# Side chains at the interface of a MoaD/ThiS minibinder

A glycine ends the chain of our target, an archaeal MoaD/ThiS family protein, completing the Gly-Gly tail typical of these sulfur carriers. Beside that tail lies a hydrophobic patch flanked by arginines.

Target sequence: MLVKVRAFAQFREILGKEMDMNIPEGSTVLSLLRSIGASSPAFREQAFAGSGGPNDYILLMINRKRIDPLNDLSILLNEGDELAIFPPVAGG

Starting minibinder, 86 residues: DKIFKILKKKFKKVRKKIKKLAGELFDEDLEDAIDIRYDHISEFIEKKRKEDPGISDEELLSYINEMLAQLIQYLKNMIEEKRKEQ

Structure prediction before any mutation:
């Protein structure tokens, strides 16, 4: 299935402004983030904690609605969904 | 809650400022960047009050003002990138 990834701030330098990703049916937010990290070592280094999930520094939206990176990573993705990835604001 | 009233007022001003600066370039990327930061700062305030129940409003406002300054600069940079794409 095809999904879109929108990146912001330093993640734009790493991933580009937006990209399309072809991922397996039944993929979750977590599996999409891992697929991005597999194709981008720089993203993986910045976005993932040593626990194998994204660190709590990143901010996520699915279809322009915020999701919680600690509790919502098991959300199933659908064809045509958009993930937006933001770093936190500096200083906080 | 005074702090959240101030935060809401500050974000209304930020949104107006950015819409004016961006003009026709104001899009869902800029709107989403504003909205995600409002949620993030709101959660930050709640977390700080849990960790330090005695934190003063002045200290919370200091954090908020620093975060807003960084957000405004980031949004201005996004607008400049969009202008270069035109």
């Amino acid at each position: 299935m095809l999904v879109k990834v929108r990146a912001f701030a330093q993640f734009r330098e790493i991933l580009g402004k937006e990209m399309d990703m072809n991922i397996p049916e039944g993929s979750t937010v977590l599996s999409l983030l891992r697929s991005i990290g597999a194709s981008s070592p720089a993203f993986r280094e910045q976005a993932f904690a040593g626990s194998g999930g994204p660190n709590d520094y990143i901010l996520l939206m699915i279809n322009r609605k915020r999701i919680d990176p600690l509790n919502d990573l098991s959300i199933l993705l659908n064809e045509g969904d958009e993930l937006a990835i933001f770093p936190p604001v500096a200083g906080g | 809650d005074k702090i959240f009233k101030i935060l809401k007022k500050k974000f209304k001003k930020v949104r107006k400022k950015i819409k004016k600066l961006a003009g026709e370039l104001f899009d869902e990327d800029l709107e989403d960047a504003i909205d995600i930061r409002y949620d993030h700062i709101s959660e930050f305030i709640e977390k700080k009050r849990k960790e330090d129940p005695g934190i003063s409003d002045e200290e919370l406002l200091s954090y908020i003002n620093e975060m807003l300054a960084q957000l405004i600069q980031y949004l201005k940079n996004m607008i400049e990138e969009k202008r270069k794409e035109q």

Binder helices 2 and 3 face the target's patch (Phe8, Leu59, Met61, Phe86), its arginines (Arg6, Arg12, Arg64, Arg66) and its tail (Pro87 to Gly92). All structures and binding effects here are computed, and none has been tested by experiment. Each mutant is made from the best design so far and compared with it. Substitutions always refer to the binder.

## Glu31Leu

Glu31, on helix 2, forms a salt bridge with the target's Arg64. Leucine here is predicted to impair binding, and Glu31 stays. The mutant has no reliable docked structure, but a hydrocarbon side chain presumably leaves the arginine's charge less well compensated.

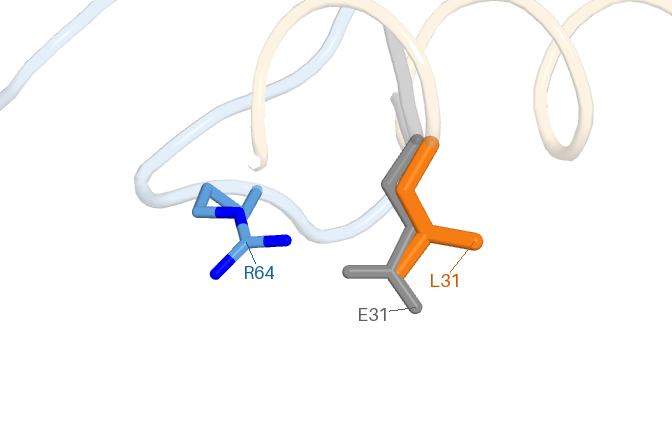
Glu31Leu laid onto the earlier design's pose near Arg64, with the old side chain gray, the new one orange and target residues blue. Only one of the repeated predictions is pictured each time, with dashes for its possible hydrogen bonds; the text goes by what most predictions agree on, which may be fewer bonds.

## Glu43Asp

Further along helix 2, Glu43 pairs with the target's Arg66. Shortening it to aspartate leaves predicted affinity essentially unchanged, so the glutamate remains. Asp43 still makes the salt bridge, perhaps because the long, flexible arginine can accommodate either acid.

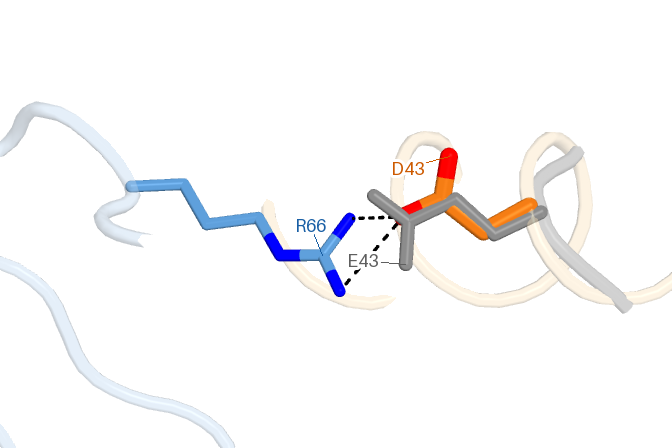
Glu43Asp beside target Arg66.

## Ile36Gly

Ile36, in the middle of helix 2, rests against the target's Leu59, Met61, Arg66 and Phe86. Glycine is expected to hurt and is not adopted. No dependable binding geometry emerges. Removing the side chain probably leaves a hollow over the hydrophobic patch, and glycine also tends to destabilize helices.

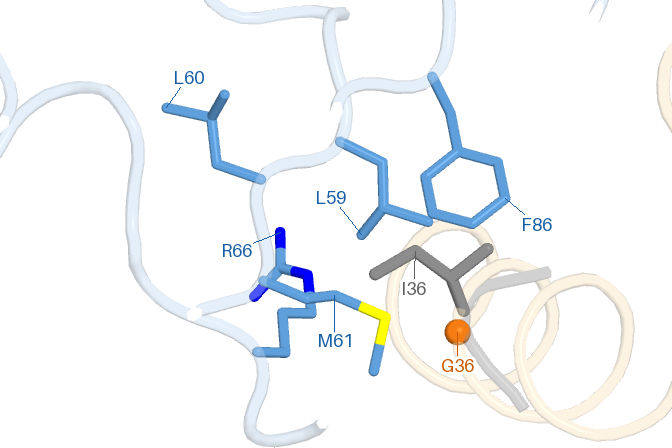
Ile36Gly with target Leu59, Met61, Arg66 and Phe86.

## Glu28Arg and Asp39Gly

Both positions are on helix 2. Glu28 lies against the target's Arg64 and pairs with its charge, but also sits near the acidic Glu82. Asp39 only grazes target Arg66. Together the substitutions give a predicted gain, and both enter the best design so far.

Arg28 still lies along Arg64 and now forms a salt bridge with Glu82, though it brings positive charge near Arg6 and Arg64. Gly39 remains marginal. A better fit at position 28 is plausible, but this mutant cannot separate the two substitutions.

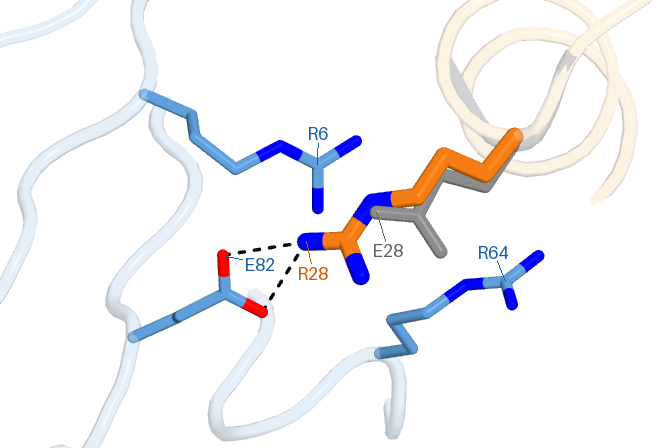
Glu28Arg among target Arg6, Arg64 and Glu82.

## Arg28Glu and Glu85Arg

Arg28 contacts the target's Arg64 and Glu82, while Glu85, at the end of helix 3, pairs with its Lys17. Reversing both charges brings a large predicted loss, and neither reversal is kept. The model cannot place this mutant with any certainty. Each new side chain could face a like charge, but their separate costs are unknown.

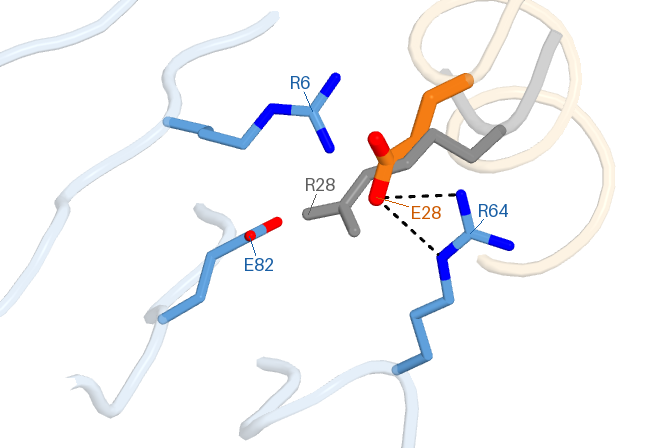
Arg28Glu with target Arg6, Arg64 and Glu82.

## Arg37Gln

Arg37, on helix 2, touches the target's Leu59 and Val89 and hydrogen-bonds to the backbone of Pro87. Glutamine is predicted to improve binding greatly, and it is carried forward.

Gln37 hydrogen-bonds to the backbone of both Pro87 and Val89 and nestles against Pro88 and Val89. Its neighbors engage too: binder His40 bonds to the Val89 backbone, Ile41 meets Val89, and Asp32 reaches Phe86. An amide can both donate and accept hydrogen bonds, which suits exposed backbone, and the smaller, neutral side chain may let the tail settle closer.

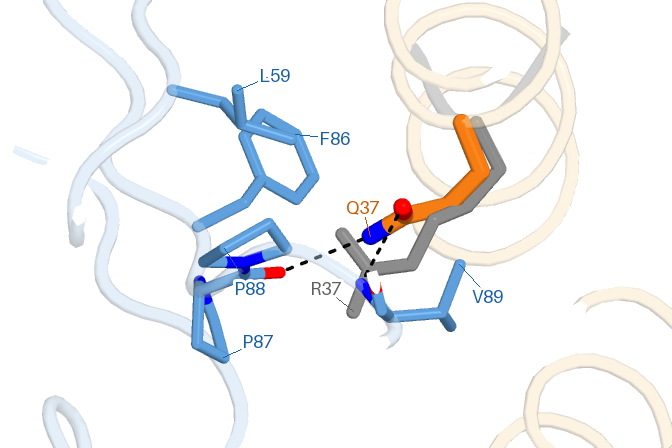
Arg37Gln with target Leu59, Phe86, Pro87, Pro88 and Val89.

## Asp29Arg

Asp29, on helix 2, forms salt bridges with the target's Arg6 and Arg12 and touches Phe8. With arginine, predicted affinity decreases sharply, so Asp29 stays. No trustworthy complex is obtained. The likely cause is a bulky cation placed between positive groups that an acid previously balanced.

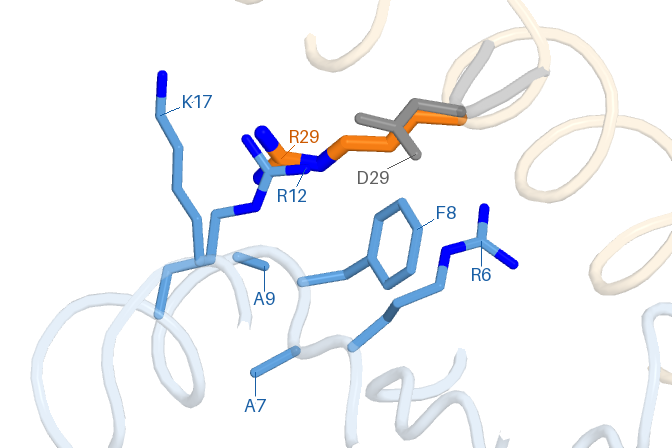
Asp29Arg laid onto the earlier design's pose near target Arg6, Phe8 and Arg12.

## Glu66Thr

The binder's Glu66, on helix 3, just brushes the target's terminal Gly92. Threonine makes no appreciable difference to predicted binding and is not retained. Thr66 rests against Gly91, but a small contact near the end of a chain probably offers little.

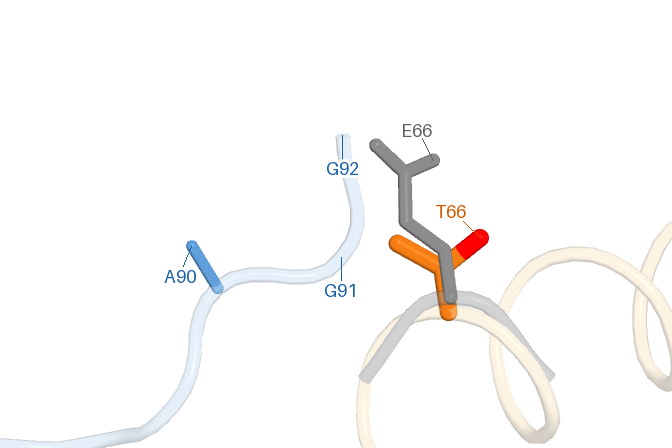
Glu66Thr beside target Ala90, Gly91 and Gly92.

## Arg28Glu and Phe44Asn

Arg28 lies against the target's Arg64 and pairs with Glu82, and Phe44, on helix 2, covers target Gly91. This pair of substitutions is expected to hurt, and both are dropped.

Glu28 restores a salt bridge to Arg64, while Asn44 scarcely reaches Gly92. Binder Leu71 gains contact with Val89, but His40 loses its backbone bond there, Ile41 loses its hold on Val89, and Glu43 no longer packs against Arg66. A looser grip on the tail may contribute, although either substitution could be responsible.

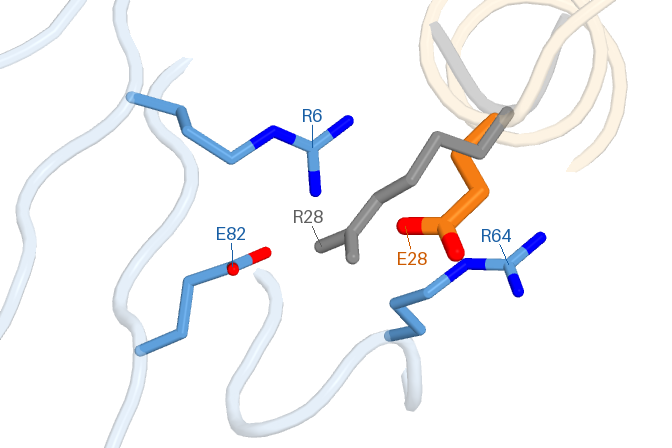
Arg28Glu near target Arg6, Arg64 and Glu82.

## Tyr63Ser

Tyr63, on helix 3, lies over the target's Gly91 and Gly92. Serine is predicted to bind about equally well, and the tyrosine stays. Ser63 hardly reaches Gly91, and binder Glu43 loses its packing against Arg66. Covering the terminal glycines with this ring seems to add little.

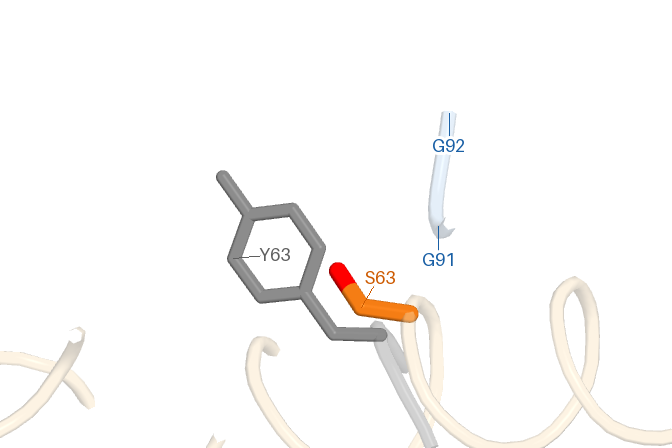
Tyr63Ser beside target Gly91 and Gly92.

## Phe44Trp and Tyr74His

Phe44 contacts the target's Gly91. Tyr74, on helix 3, touches target Ala9 and hydrogen-bonds to its backbone. The double mutant shows neither a predicted gain nor a loss, and is set aside. Trp44 keeps the Gly91 contact, whereas His74 leaves Ala9 and only skims Val89. The Ala9 bond may be dispensable, unless the two effects cancel.

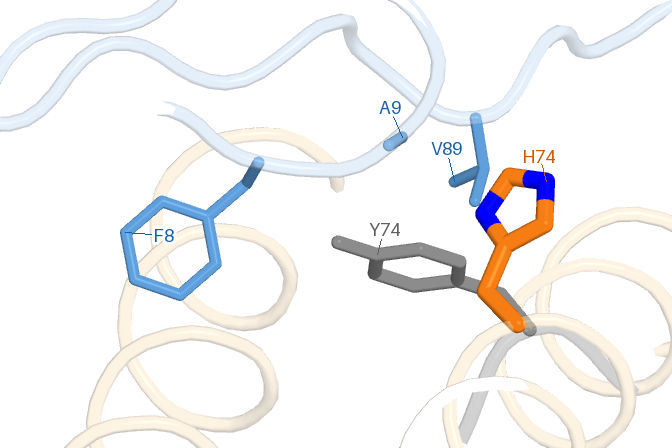
Tyr74His with target Phe8, Ala9 and Val89.

## Leu71Arg

Leu71, on helix 3, makes only glancing contact with the target's Val89. Arginine is predicted to impair binding severely, so the leucine remains.

Arg71 does pack against Val89, but binder Gln37 loses its Pro87 hydrogen bond and Pro88 contact. Binder Asp32 leaves Phe86, and Glu43 comes near the target's like-charged Asp68. The long, charged side chain appears to disturb the tail's seating, showing how a new contact can displace more useful ones.

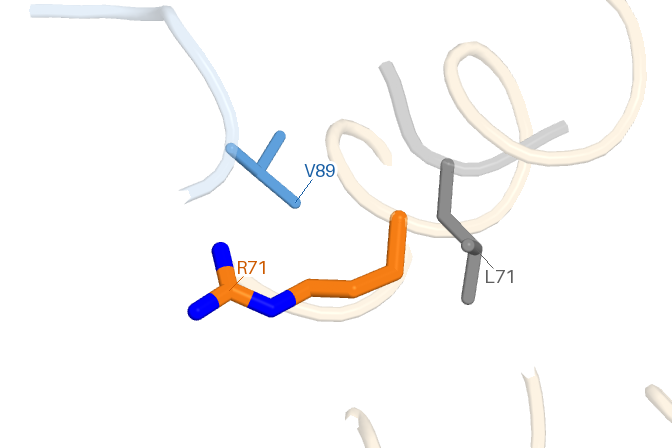
Leu71Arg beside target Val89.

## Arg28Gln

Arg28 runs alongside the target's Arg64, close to Arg6, and pairs with Glu82. Glutamine produces a predicted loss and is not kept.

Gln28 touches and hydrogen-bonds to Arg64, but the Glu82 bridge is gone. Binder Glu31 also loses its salt bridge to Arg64, and Asp32 its packing there. The cost may come from unsettling this network around Arg64.

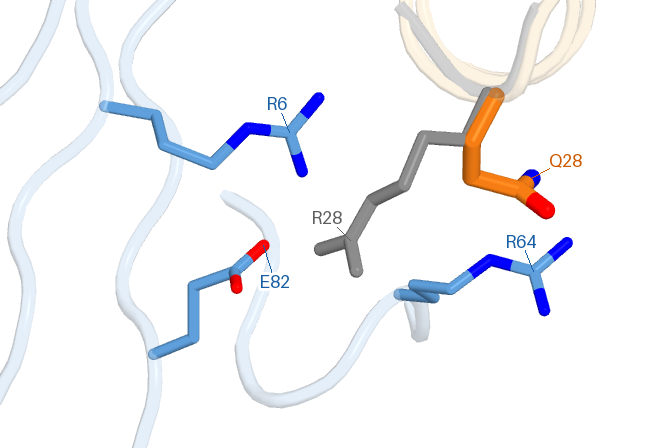
Arg28Gln among target Arg6, Arg64 and Glu82.

## Ile41Gln and Glu66Val

Ile41, on helix 2, presses on the target's Val89, while binder Glu66 is at the fringe of Gly92. Predicted affinity decreases for the pair, and both original residues stay.

Neither new side chain holds a consistent target contact. Binder Gln37 loses Pro88, Met67 loses Val89, and His40 loses its bond to the Val89 backbone. Since position 66 tolerates threonine, a polar residue at 41 is the likelier cause, though it is not tested alone.

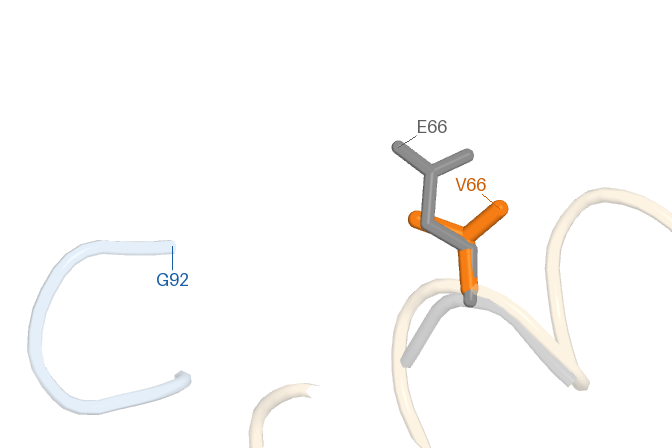
Glu66Val near target Gly92.

## Ala33Thr and Glu85Arg

Ala33, on helix 2, falls just short of solid contact with the target's Phe86, and Glu85 pairs with its Lys17. The combination is neutral for predicted binding and is not carried forward.

Thr33 only grazes Phe8 and Phe86, Arg85 finds no lasting partner, and binder Asp32 slips off Phe86. The Lys17 bridge seems expendable here. That casts suspicion on Arg28Glu in the earlier double charge reversal, although the backgrounds differ.

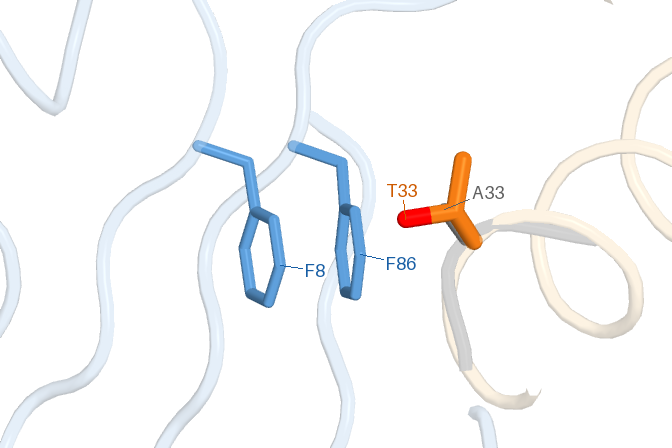
Ala33Thr with target Phe8 and Phe86.

## Ala33Met

The methyl group of Ala33 sits at the edge of the target's Phe86. Methionine is expected to help, and it joins the best design so far.

Met33 packs against both Phe8 and Phe86. Binder Tyr74 trades its Ala9 hydrogen bond for contacts with Pro87 and Val89. A long, flexible, nonpolar side chain probably fills space beside the aromatic rings that alanine and threonine cannot reach.

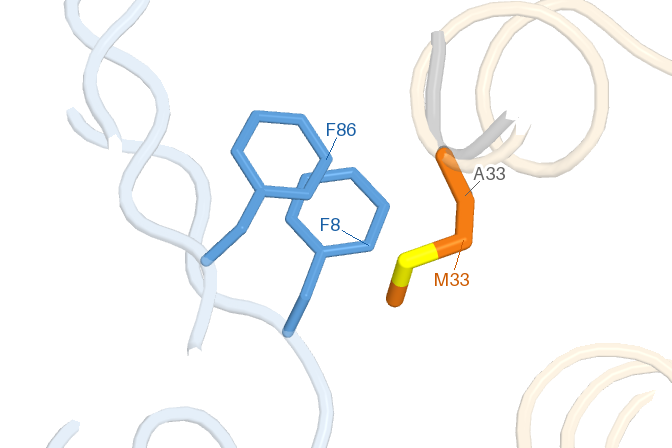
Ala33Met with target Phe8 and Phe86.

## Arg28Tyr

Arg28 combines packing against the target's Arg64 with a salt bridge to Glu82. Tyrosine leaves predicted affinity about level, and the arginine stays.

Tyr28 keeps only the Arg64 packing, so the salt bridge appears not to be essential. Arginine and tyrosine both offer a long reach and a broad, flat group, which may suit Arg64 better than glutamine or glutamate does. Tyrosine also avoids repulsion from the target's arginines.

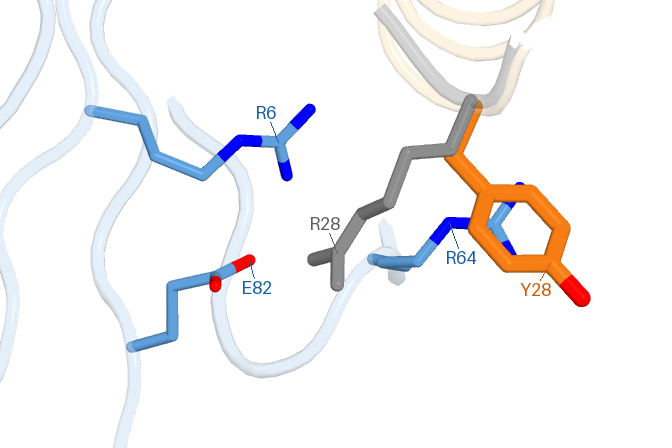
Arg28Tyr among target Arg6, Arg64 and Glu82.

## Ile36Arg

Ile36 occupies the surface formed by the target's Leu59, Met61, Phe86 and Arg66. Arginine causes a large predicted loss and is not adopted. The mutant yields no credible bound arrangement. It would presumably bury a charge on a hydrophobic patch close to target arginines. Together with the glycine mutant, this suggests a need for nonpolar bulk.

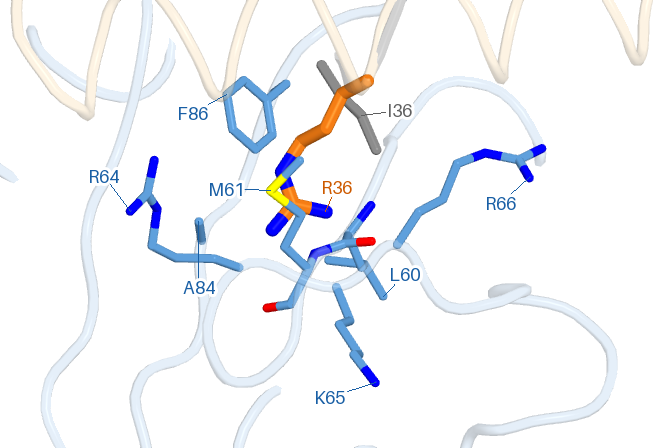
Ile36Arg laid onto the earlier design's pose near target Met61, Arg64, Arg66 and Phe86.

## The resulting design

The best design overall carries Glu28Arg, Ala33Met, Arg37Gln and Asp39Gly. Its predicted binding is far better than that of the starting design, and its interface is modeled with confidence.

Final sequence: DKIFKILKKKFKKVRKKIKKLAGELFDRDLEDMIDIQYGHISEFIEKKRKEDPGISDEELLSYINEMLAQLIQYLKNMIEEKRKEQ

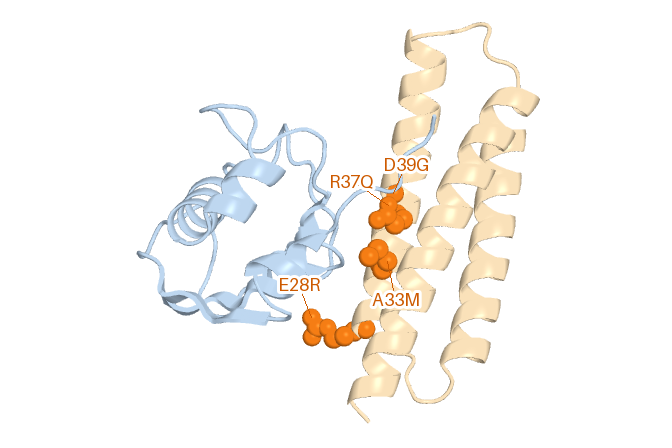
The final complex, with the target pale blue, the binder pale orange and side chains that differ from the start as orange spheres.

## What this target wants from a binder

The predictions favor nonpolar side chains at the center of helix 2: isoleucine at 36 over the target's Leu59, Met61 and Phe86, and methionine at 33 against Phe8 and Phe86. Along the tail they favor glutamine at 37, which bonds to the target backbone alongside His40, and probably a hydrophobic residue at 41 against Val89.

The target's arginines are best met by acids. Binder Asp29 serves Arg6 and Arg12, Glu31 serves Arg64, and either glutamate or aspartate at 43 serves Arg66. Asp32 also bridges Arg6 and Arg64, though it is never varied. Position 28 does best with arginine or tyrosine lying against Arg64. Binder positions 63, 66 and 85 look more permissive.

The models argue against arginine at binder positions 29, 36, 37 and 71, against emptying position 36, and against replacing the acid at 31 with leucine. They also disfavor changes that loosen the hold on the target's Pro87 to Val89, even when the new side chain makes a contact of its own.